Designing a minibinder against an Asp23/Gls24 family protein

The target is an Asp23/Gls24 family envelope stress response protein from Eubacteriales.

Target sequence: MENNNIGKINISDDVIATIASKATCEVEHVCSLSAGIGSNITDLLGVKNFNKPIKIESSEEGCIIDIYVDIEYGSKIDKVGYDIQSSVKTAVEEMTDIHVIQVNVYVKGVKEAPKANK

Starting binder sequence: SVLKVTVDLGDYELRITRVDDEPARGVLEPKDGFPPPTRTSPNTAEFTARDADGRRRRYRFVRLSENEFELLRLN

The two are predicted to dock like this:
């Protein structure tokens, strides 16, 4: 009885966020996930509280996923955004049977790609 | 299928929206009190915005094609 309610509360959101995080980081030109800046009372108390980089809004119709990322300097923004949306929607819907209504991409930073010495 | 990308640059916001196979729309808007971006060519706009640490960053927003946009940081 409570299994669906537990999943609706947060356990399902954690799973969705983990899948979405992995799918986002697989996209070319994504540097990292970035914290979203919350609009809650914490800023009024002088403490910067970064929300998780992925926010899930779940309903009976499916979920809306907000993703906060840093992307590479000079990348094509709409293409990167599309690739994130496509990758995340596909991964979540294949692994969880949850319908993804919409993926919103918020670019919080534009950074140089890390070039590792290979 | 609908693509929505929002780039929060503090004093400016860039929104890119693409619906199905229609050309993408890119809208760069100043927030209240900031001047519109300076157009340097038909496909290029420049502006200065303060980032989260308060530093002034110069940006160039470039429309590369109907469905490709690029945001460059110049400093």
């Amino acid at each position: 009885m409570e299994n669906n309610n537990i999943g609706k509360i947060n356990i399902s959101d954690d799973v969705i966020a983990t899948i979405a995080s992995k799918a986002t980081c697989e996209v070319e030109h994504v540097c990292s996930l970035s914290a979203g800046i919350g609009s809650n009372i914490t800023d009024l108390l002088g403490v910067k509280n970064f929300n998780k980089p992925i926010k899930i809004e779940s309903s009976e119709e499916g979920c809306i996923i907000d993703i906060y990322v840093d992307i590479e300097y000079g990348s094509k923004i709409d293409k990167v955004g599309y690739d994130i949306q496509s990758s995340v929607k596909t991964a979540v819907e294949e692994m969880t049977d949850i319908h993804v209504i919409q993926v919103n991409v918020y670019v919080k930073g534009v950074k140089e790609a890390p070039k590792a010495n290979k | 299928s609908v693509l929505k990308v929002t780039v929060d640059l503090g004093d400016y916001e860039l929104r890119i929206t693409r619906v199905d196979d229609e050309p993408a729309r890119g809208v760069l808007e100043p927030k209240d009190g900031f001047p519109p971006p300076t157009r340097t060519s038909p496909n290029t706009a420049e502006f200065t915005a303060r980032d989260a640490d308060g530093r002034r960053r110069r940006y160039r927003f470039v429309r590369l094609s109907e469905n490709e946009f690029e945001l460059l940081r110049l400093n």

All structures and changes in binding described here are computational predictions, not experimental observations.

1. Q: What does aspartate in place of the binder's Leu3 do? A: Predicted affinity is lower, so the starting design remains the current lead. Leu3, on the binder's first strand, rests against the target's helical residues Asp78, Gly81, Tyr82 and Gln85. The mutant cannot be placed reliably on the target. A short, charged side chain probably gives up nonpolar packing and may also repel the target's Asp78.

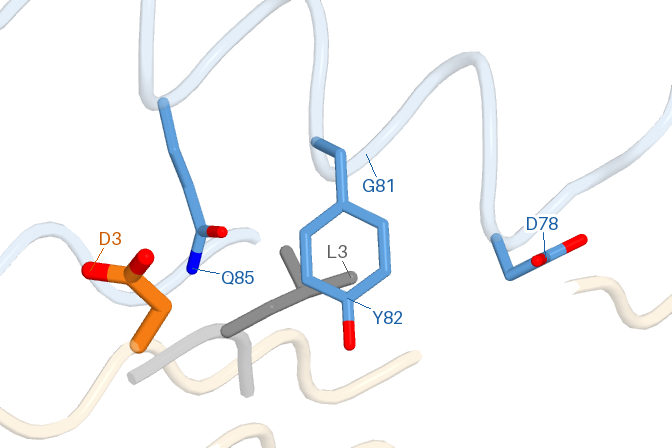
Aspartate (orange) in place of Leu3 (gray), with the target's Asp78, Gly81, Tyr82 and Gln85 in blue. Throughout, dashed lines are the polar contacts of just the one model drawn; the description keeps to bonds found in a majority of the models.

2. Q: How does the binder fare with leucine in place of Arg73, on its seventh strand? A: Predicted affinity is about the same, and the edit is not kept. Either side chain lies against the target's Tyr73, suggesting that this contact needs no charge. Elsewhere, the binder's Leu64 loses touch with the target's Lys76.

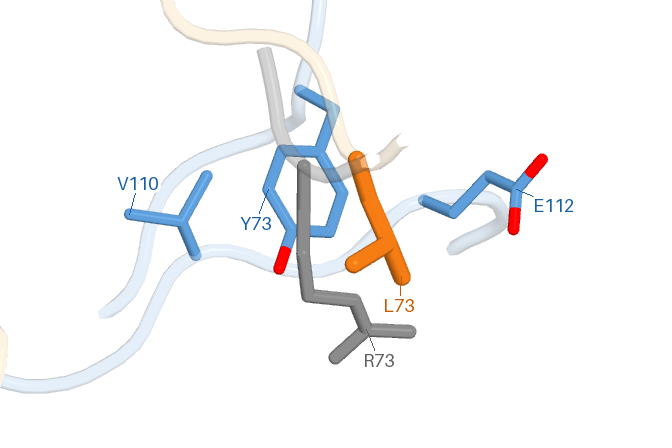
Leucine in place of Arg73, with the target's Tyr73, Val110 and Glu112.

3. Q: What follows from tryptophan in place of the binder's Phe69? A: The mutant has lower predicted affinity. Phe69, on the seventh strand, makes backbone hydrogen bonds to the target's Ile77 and Asp78 and also leans on that aspartate. With tryptophan, no dependable bound arrangement emerges, so it is only an inference that the larger ring fits poorly.

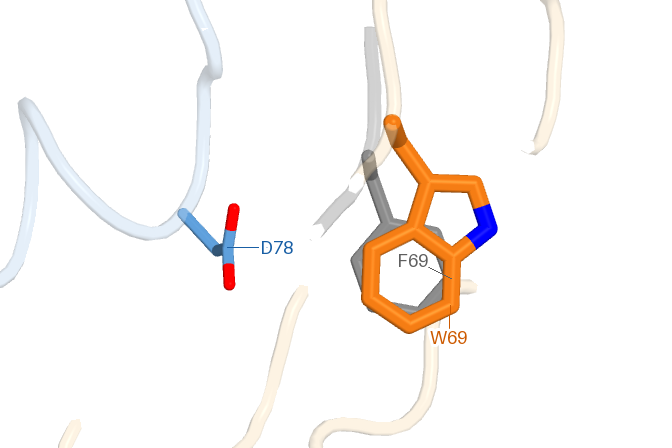
Tryptophan in place of Phe69, with the target's Asp78.

4. Q: What about valine in place of the binder's Leu3? A: Predicted affinity is lower. The binder's position becomes uncertain, whereas leucine sits against the target helix from Asp78 to Gln85. Since valine is also nonpolar, hydrophobicity alone seems insufficient, and leucine's reach and shape probably matter.

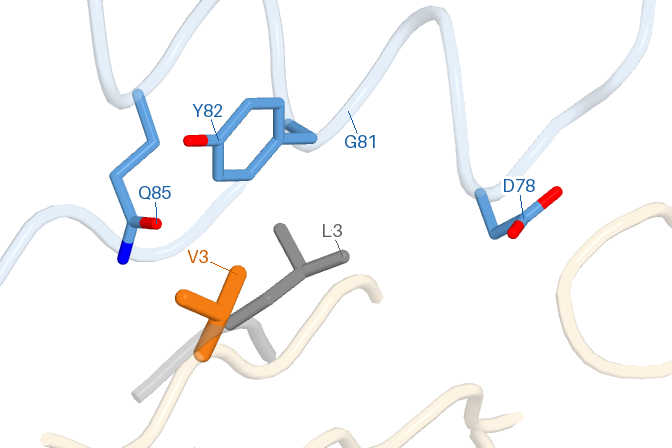
Valine in place of Leu3, overlaid on the earlier design's pose, with the target's Asp78, Gly81, Tyr82 and Gln85.

5. Q: What is the effect of phenylalanine in place of Leu14, on the binder's second strand? A: Predicted affinity is essentially unchanged, and the current lead stays. Leu14 only grazes the target's Ile77. The mutant's placement is too uncertain to show what the ring touches, so the contacts cannot explain the result.

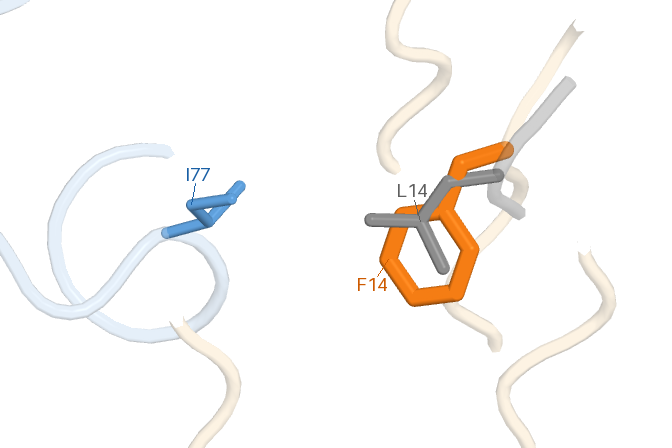
Phenylalanine in place of Leu14, with the target's Ile77.

6. Q: What happens with leucine in place of the binder's Tyr59 and lysine in place of its Glu70? A: Predicted affinity is far higher, and this mutant becomes the current lead. On the sixth strand, Tyr59 has no consistent target contact, while leucine meets the target's Tyr73. On the seventh, lysine retains glutamate's contact with the target's Gly74 and adds one with Lys76. The binder's Arg73 also gains a salt bridge to the target's Glu112, while its Leu64 leaves the target's Lys76. Better packing may explain the gain, but this mutant alone cannot divide the credit between the edits.

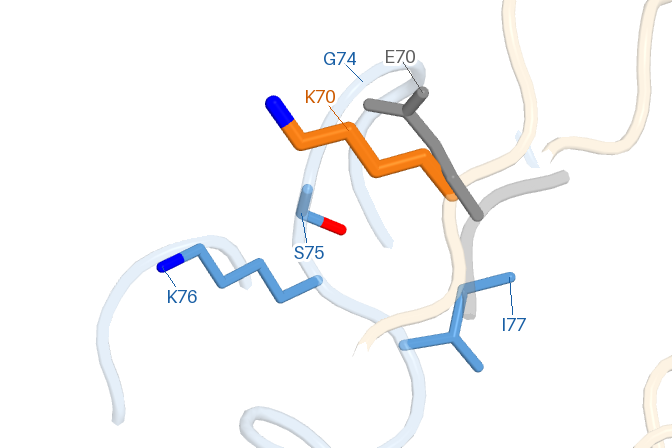
Lysine in place of Glu70, with the target's Gly74, Ser75, Lys76 and Ile77.

7. Q: How does the binder respond to tyrosine in place of Asp8 together with tryptophan in place of Leu59? A: Its predicted affinity is lower. On the first strand, tyrosine keeps the backbone hydrogen bond to the target's Val107 but trades a salt bridge with Lys108 for packing against Tyr106 and Lys108. Tryptophan loses leucine's contact with the target's Tyr73. The binder's Leu71 also loses its backbone bond to the target's Gly74 and its contact with Val110. Either edit could be responsible.

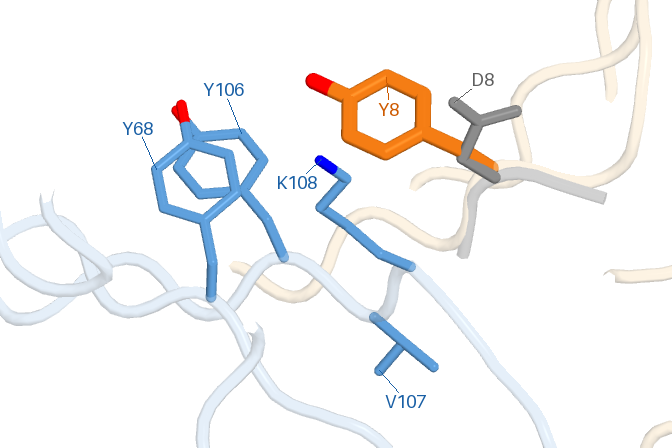
Tyrosine in place of Asp8, with the target's Tyr68, Tyr106, Val107 and Lys108.

8. Q: What comes of isoleucine in place of the binder's Thr6 and asparagine in place of its Phe69? A: Predicted affinity holds roughly level, and neither edit is kept. Like threonine, isoleucine on the first strand bonds to the backbone of the target's Val105 and Val107 and touches Tyr106. Asparagine preserves the backbone bonds to the target's Ile77 and Asp78, though the ring's packing is gone. These positions may contribute mainly through their backbones, unless the edits offset each other.

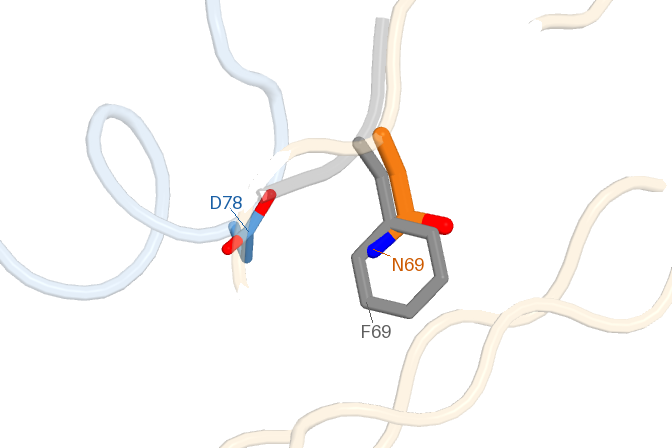
Asparagine in place of Phe69, with the target's Asp78.

9. Q: What about aspartate in place of Phe69 and methionine in place of Leu72, both on the binder's seventh strand? A: The pair gives lower predicted affinity. Aspartate maintains the backbone bonds but brings a negative charge close to the target's Asp78. Methionine, like leucine, only brushes the target's Tyr73 and Gly74, and the binder's Leu3 gains contact with the target's Gln85. Charge repulsion is a plausible cause, although neither edit is tested alone.

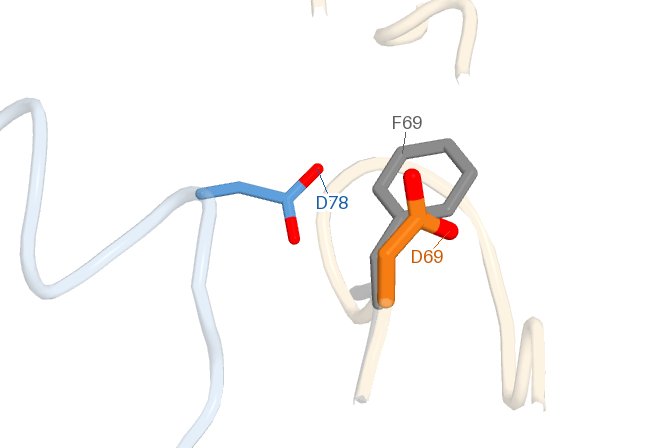
Aspartate in place of Phe69, with the target's Asp78.

10. Q: What does isoleucine in place of the binder's Asp8 do? A: It lowers predicted affinity. The backbone hydrogen bond to the target's Val107 survives, but an uncharged side chain cannot form the salt bridge to the target's Lys108. Mutant 7 loses the same bridge, which supports the inference that this charge pair is useful.

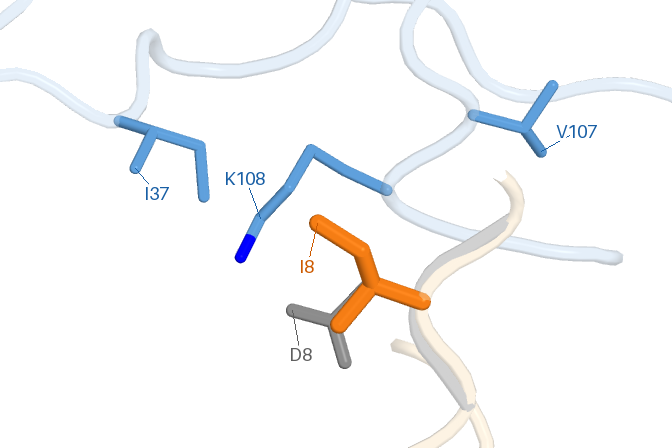
Isoleucine in place of Asp8, with the target's Ile37, Val107 and Lys108.

11. Q: How does tyrosine in place of the binder's Leu3 compare with the current lead? A: Predicted affinity is far lower. Leucine contacts the target's Asp78, Gly81 and Tyr82, whereas tyrosine lies against Tyr82 and Gln85. Neighboring contacts shift too: the backbone bond to the target's Gln85 passes from the binder's Val2 to its Lys4, and its Val5 now meets the target's Gly81. The ring seems too bulky for leucine's place on the helix.

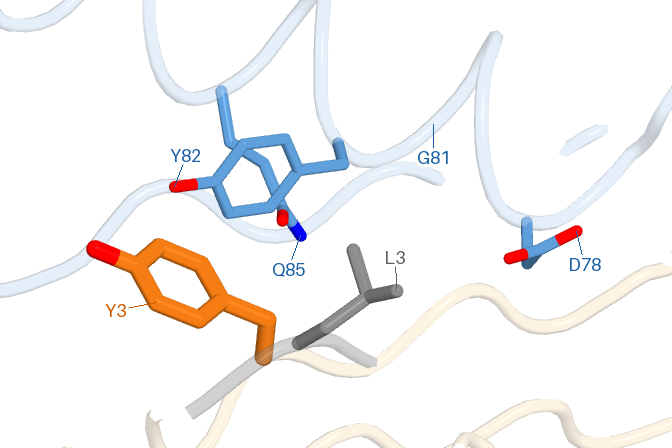
Tyrosine in place of Leu3, with the target's Asp78, Gly81, Tyr82 and Gln85.

12. Q: What results from valine in place of the binder's Arg73? A: The result is lower predicted affinity. In the current lead, arginine both touches the target's Tyr73 and forms a salt bridge with Glu112. Valine keeps only the tyrosine contact, probably because it is too short to reach the glutamate.

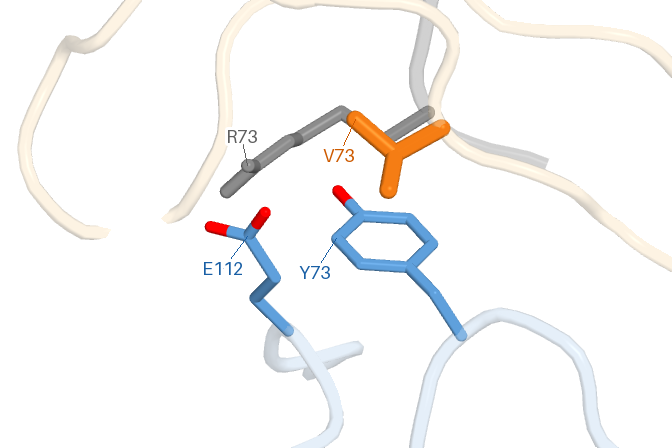
Valine in place of Arg73, with the target's Tyr73 and Glu112.

13. Q: What happens with isoleucine in place of Arg18, on the binder's second strand? A: Predicted affinity is lower. Arginine makes only glancing contact with the target's Tyr82, while isoleucine sits against Asp78. The binder's Leu3 gains contact with the target's Gln85, but its Val5 parts from the target's Val105. That loss, or a nonpolar group beside a carboxylate, may outweigh the new contacts.

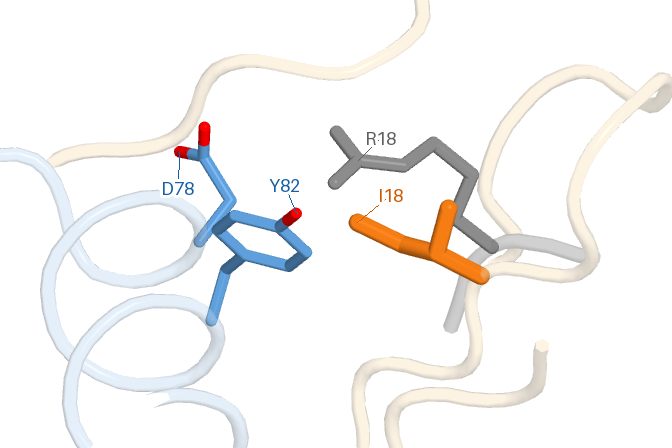
Isoleucine in place of Arg18, with the target's Asp78 and Tyr82.

14. Q: What does leucine in place of Arg73 do in a binder that now carries Leu59 and Lys70? A: Predicted affinity is higher, making this mutant the current lead. The salt bridge disappears, but leucine fits against both Tyr73 and Glu112 of the target, where valine reaches only the tyrosine. The binder's Leu71 also gains contact with the target's Tyr73, and its Asp8 adds packing against the target's Lys108. The same edit is neutral in mutant 2, so its value apparently depends on its surroundings, perhaps a nonpolar cluster that includes the binder's Leu59.

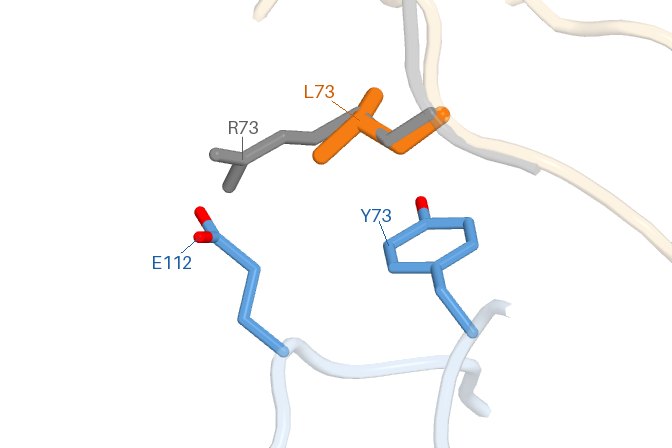
Leucine in place of Arg73, with the target's Tyr73 and Glu112.

15. Q: What is the effect of arginine in place of Glu29, on the binder's third strand? A: Predicted affinity hardly moves, and the current lead stands. Neither residue makes lasting contact with the target, which probably explains why even a charge reversal matters so little.

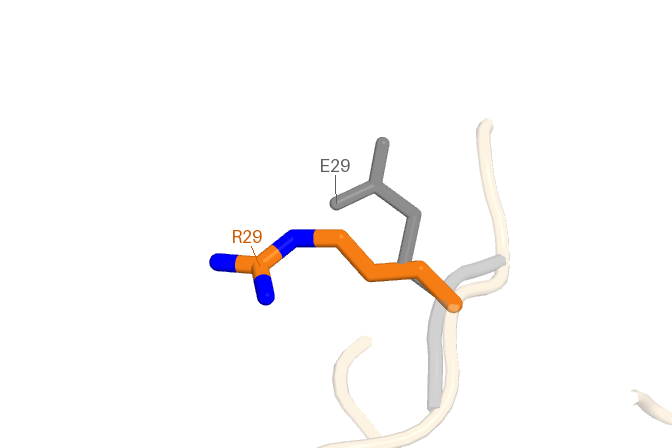
Arginine in place of Glu29, with no target residue near enough to draw.

16. Q: How does the binder fare with glutamate in place of Lys70? A: Restoring the starting residue lowers predicted affinity. Lysine contacts the target's Gly74 and Lys76, while glutamate here touches only Lys76. Charge alone would suggest glutamate beside a target lysine, yet no salt bridge appears. This edit isolates a benefit of the binder's Lys70, possibly from the fit of its long side chain along the target loop.

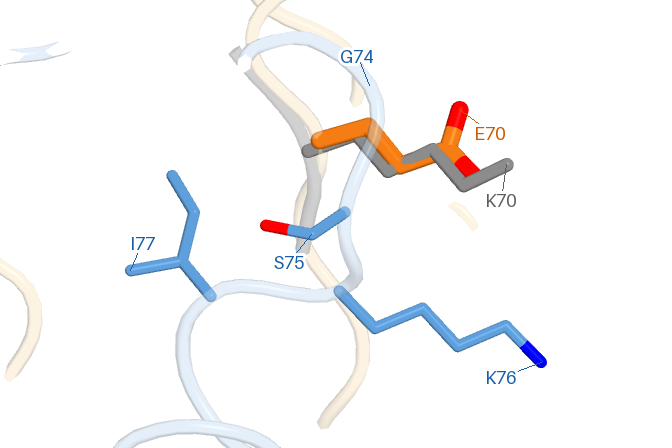
Glutamate in place of Lys70, with the target's Gly74, Ser75, Lys76 and Ile77.

17. Q: What follows from tryptophan in place of the binder's Lys4 and lysine in place of its Leu73? A: This mutant's predicted affinity is far lower. On the first strand, tryptophan retains the backbone bond to the target's Val105. The new lysine touches the target's Tyr73 and Glu112, as leucine does, and adds a salt bridge to the latter, but the binder's Leu71 loses contact with that tyrosine. A disturbed nonpolar cluster or the bulky tryptophan could be the cause; the edits cannot be separated.

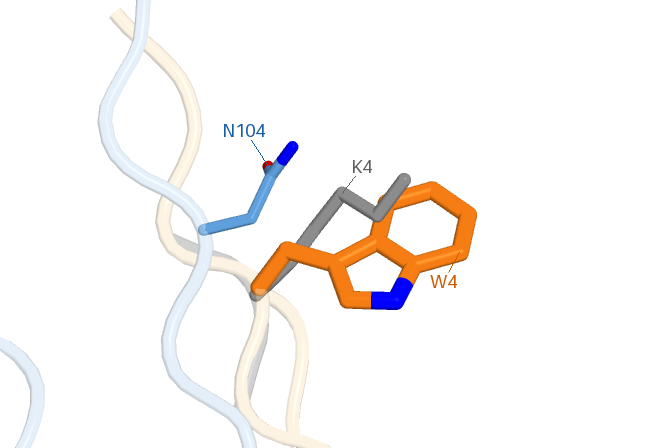
Tryptophan in place of Lys4, with the target's Asn104.

18. Q: What comes of serine in place of Glu68, on the binder's seventh strand? A: Predicted affinity is higher, and the mutant becomes the current lead. Glutamate lies against the target's Lys76 and forms a salt bridge with it, whereas serine scarcely reaches Lys76 or Asp78. These contacts do not explain the gain. One possibility is that removing a negative charge near the target's Asp78 helps.

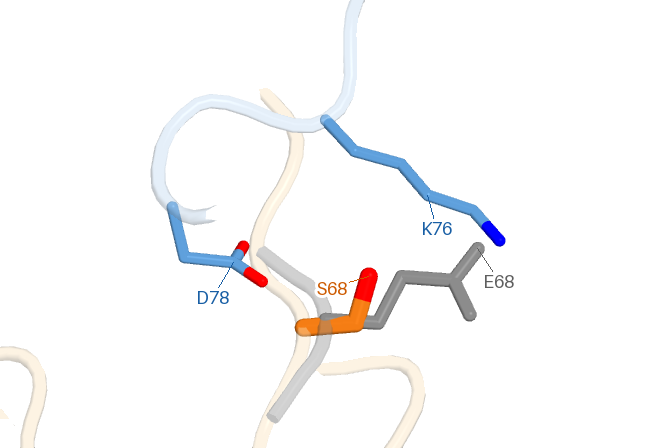
Serine in place of Glu68, with the target's Lys76 and Asp78.

The best design overall is mutant 18, with far higher predicted affinity than the start and a confidently modelled interface. It carries leucine in place of Tyr59, serine in place of Glu68, lysine in place of Glu70 and leucine in place of Arg73.

Final binder sequence: SVLKVTVDLGDYELRITRVDDEPARGVLEPKDGFPPPTRTSPNTAEFTARDADGRRRRLRFVRLSENSFKLLLLN

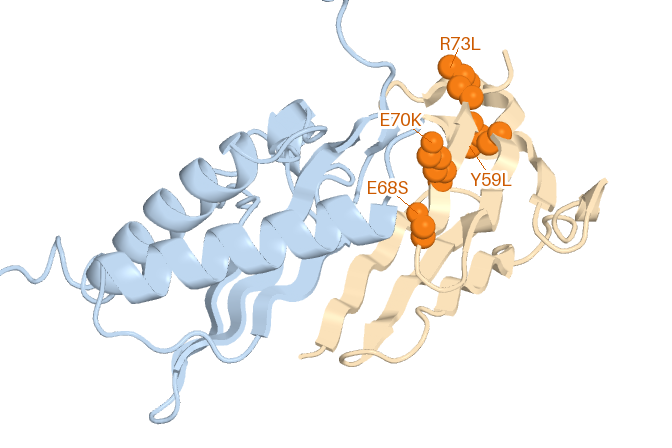
The final complex, with the target pale blue, the binder pale orange and the side chains that differ from the start as orange spheres.

The predictions favor a binder that holds this target mainly through its first and seventh strands. On the first, Lys4, Thr6 and Asp8 pair with the backbone of the target's Val105 and Val107. Binder position 8 does best with a negative side chain facing the target's Lys108. Position 3 favors leucine against the target helix over charged, shorter or aromatic replacements.

On the seventh strand, Phe69 and Leu71 supply backbone bonds to the target's Ile77 and Gly74, respectively. The predictions favor leucines at binder positions 59, 71 and 73 together around the target's Tyr73, lysine at 70 along the target loop, and serine over glutamate at 68. In the final design, the binder's Arg57 provides the salt bridge to the target's Glu112.

On the binder, the predictions argue against tryptophan at 69, glutamate at 70, valine at 73 and isoleucine at 8 or 18, and, less certainly, against aspartate at 69 beside the target's Asp78. They also favor judging each salt bridge in its setting, since the one to the target's Lys108 appears useful while others can be given up with a gain in predicted affinity.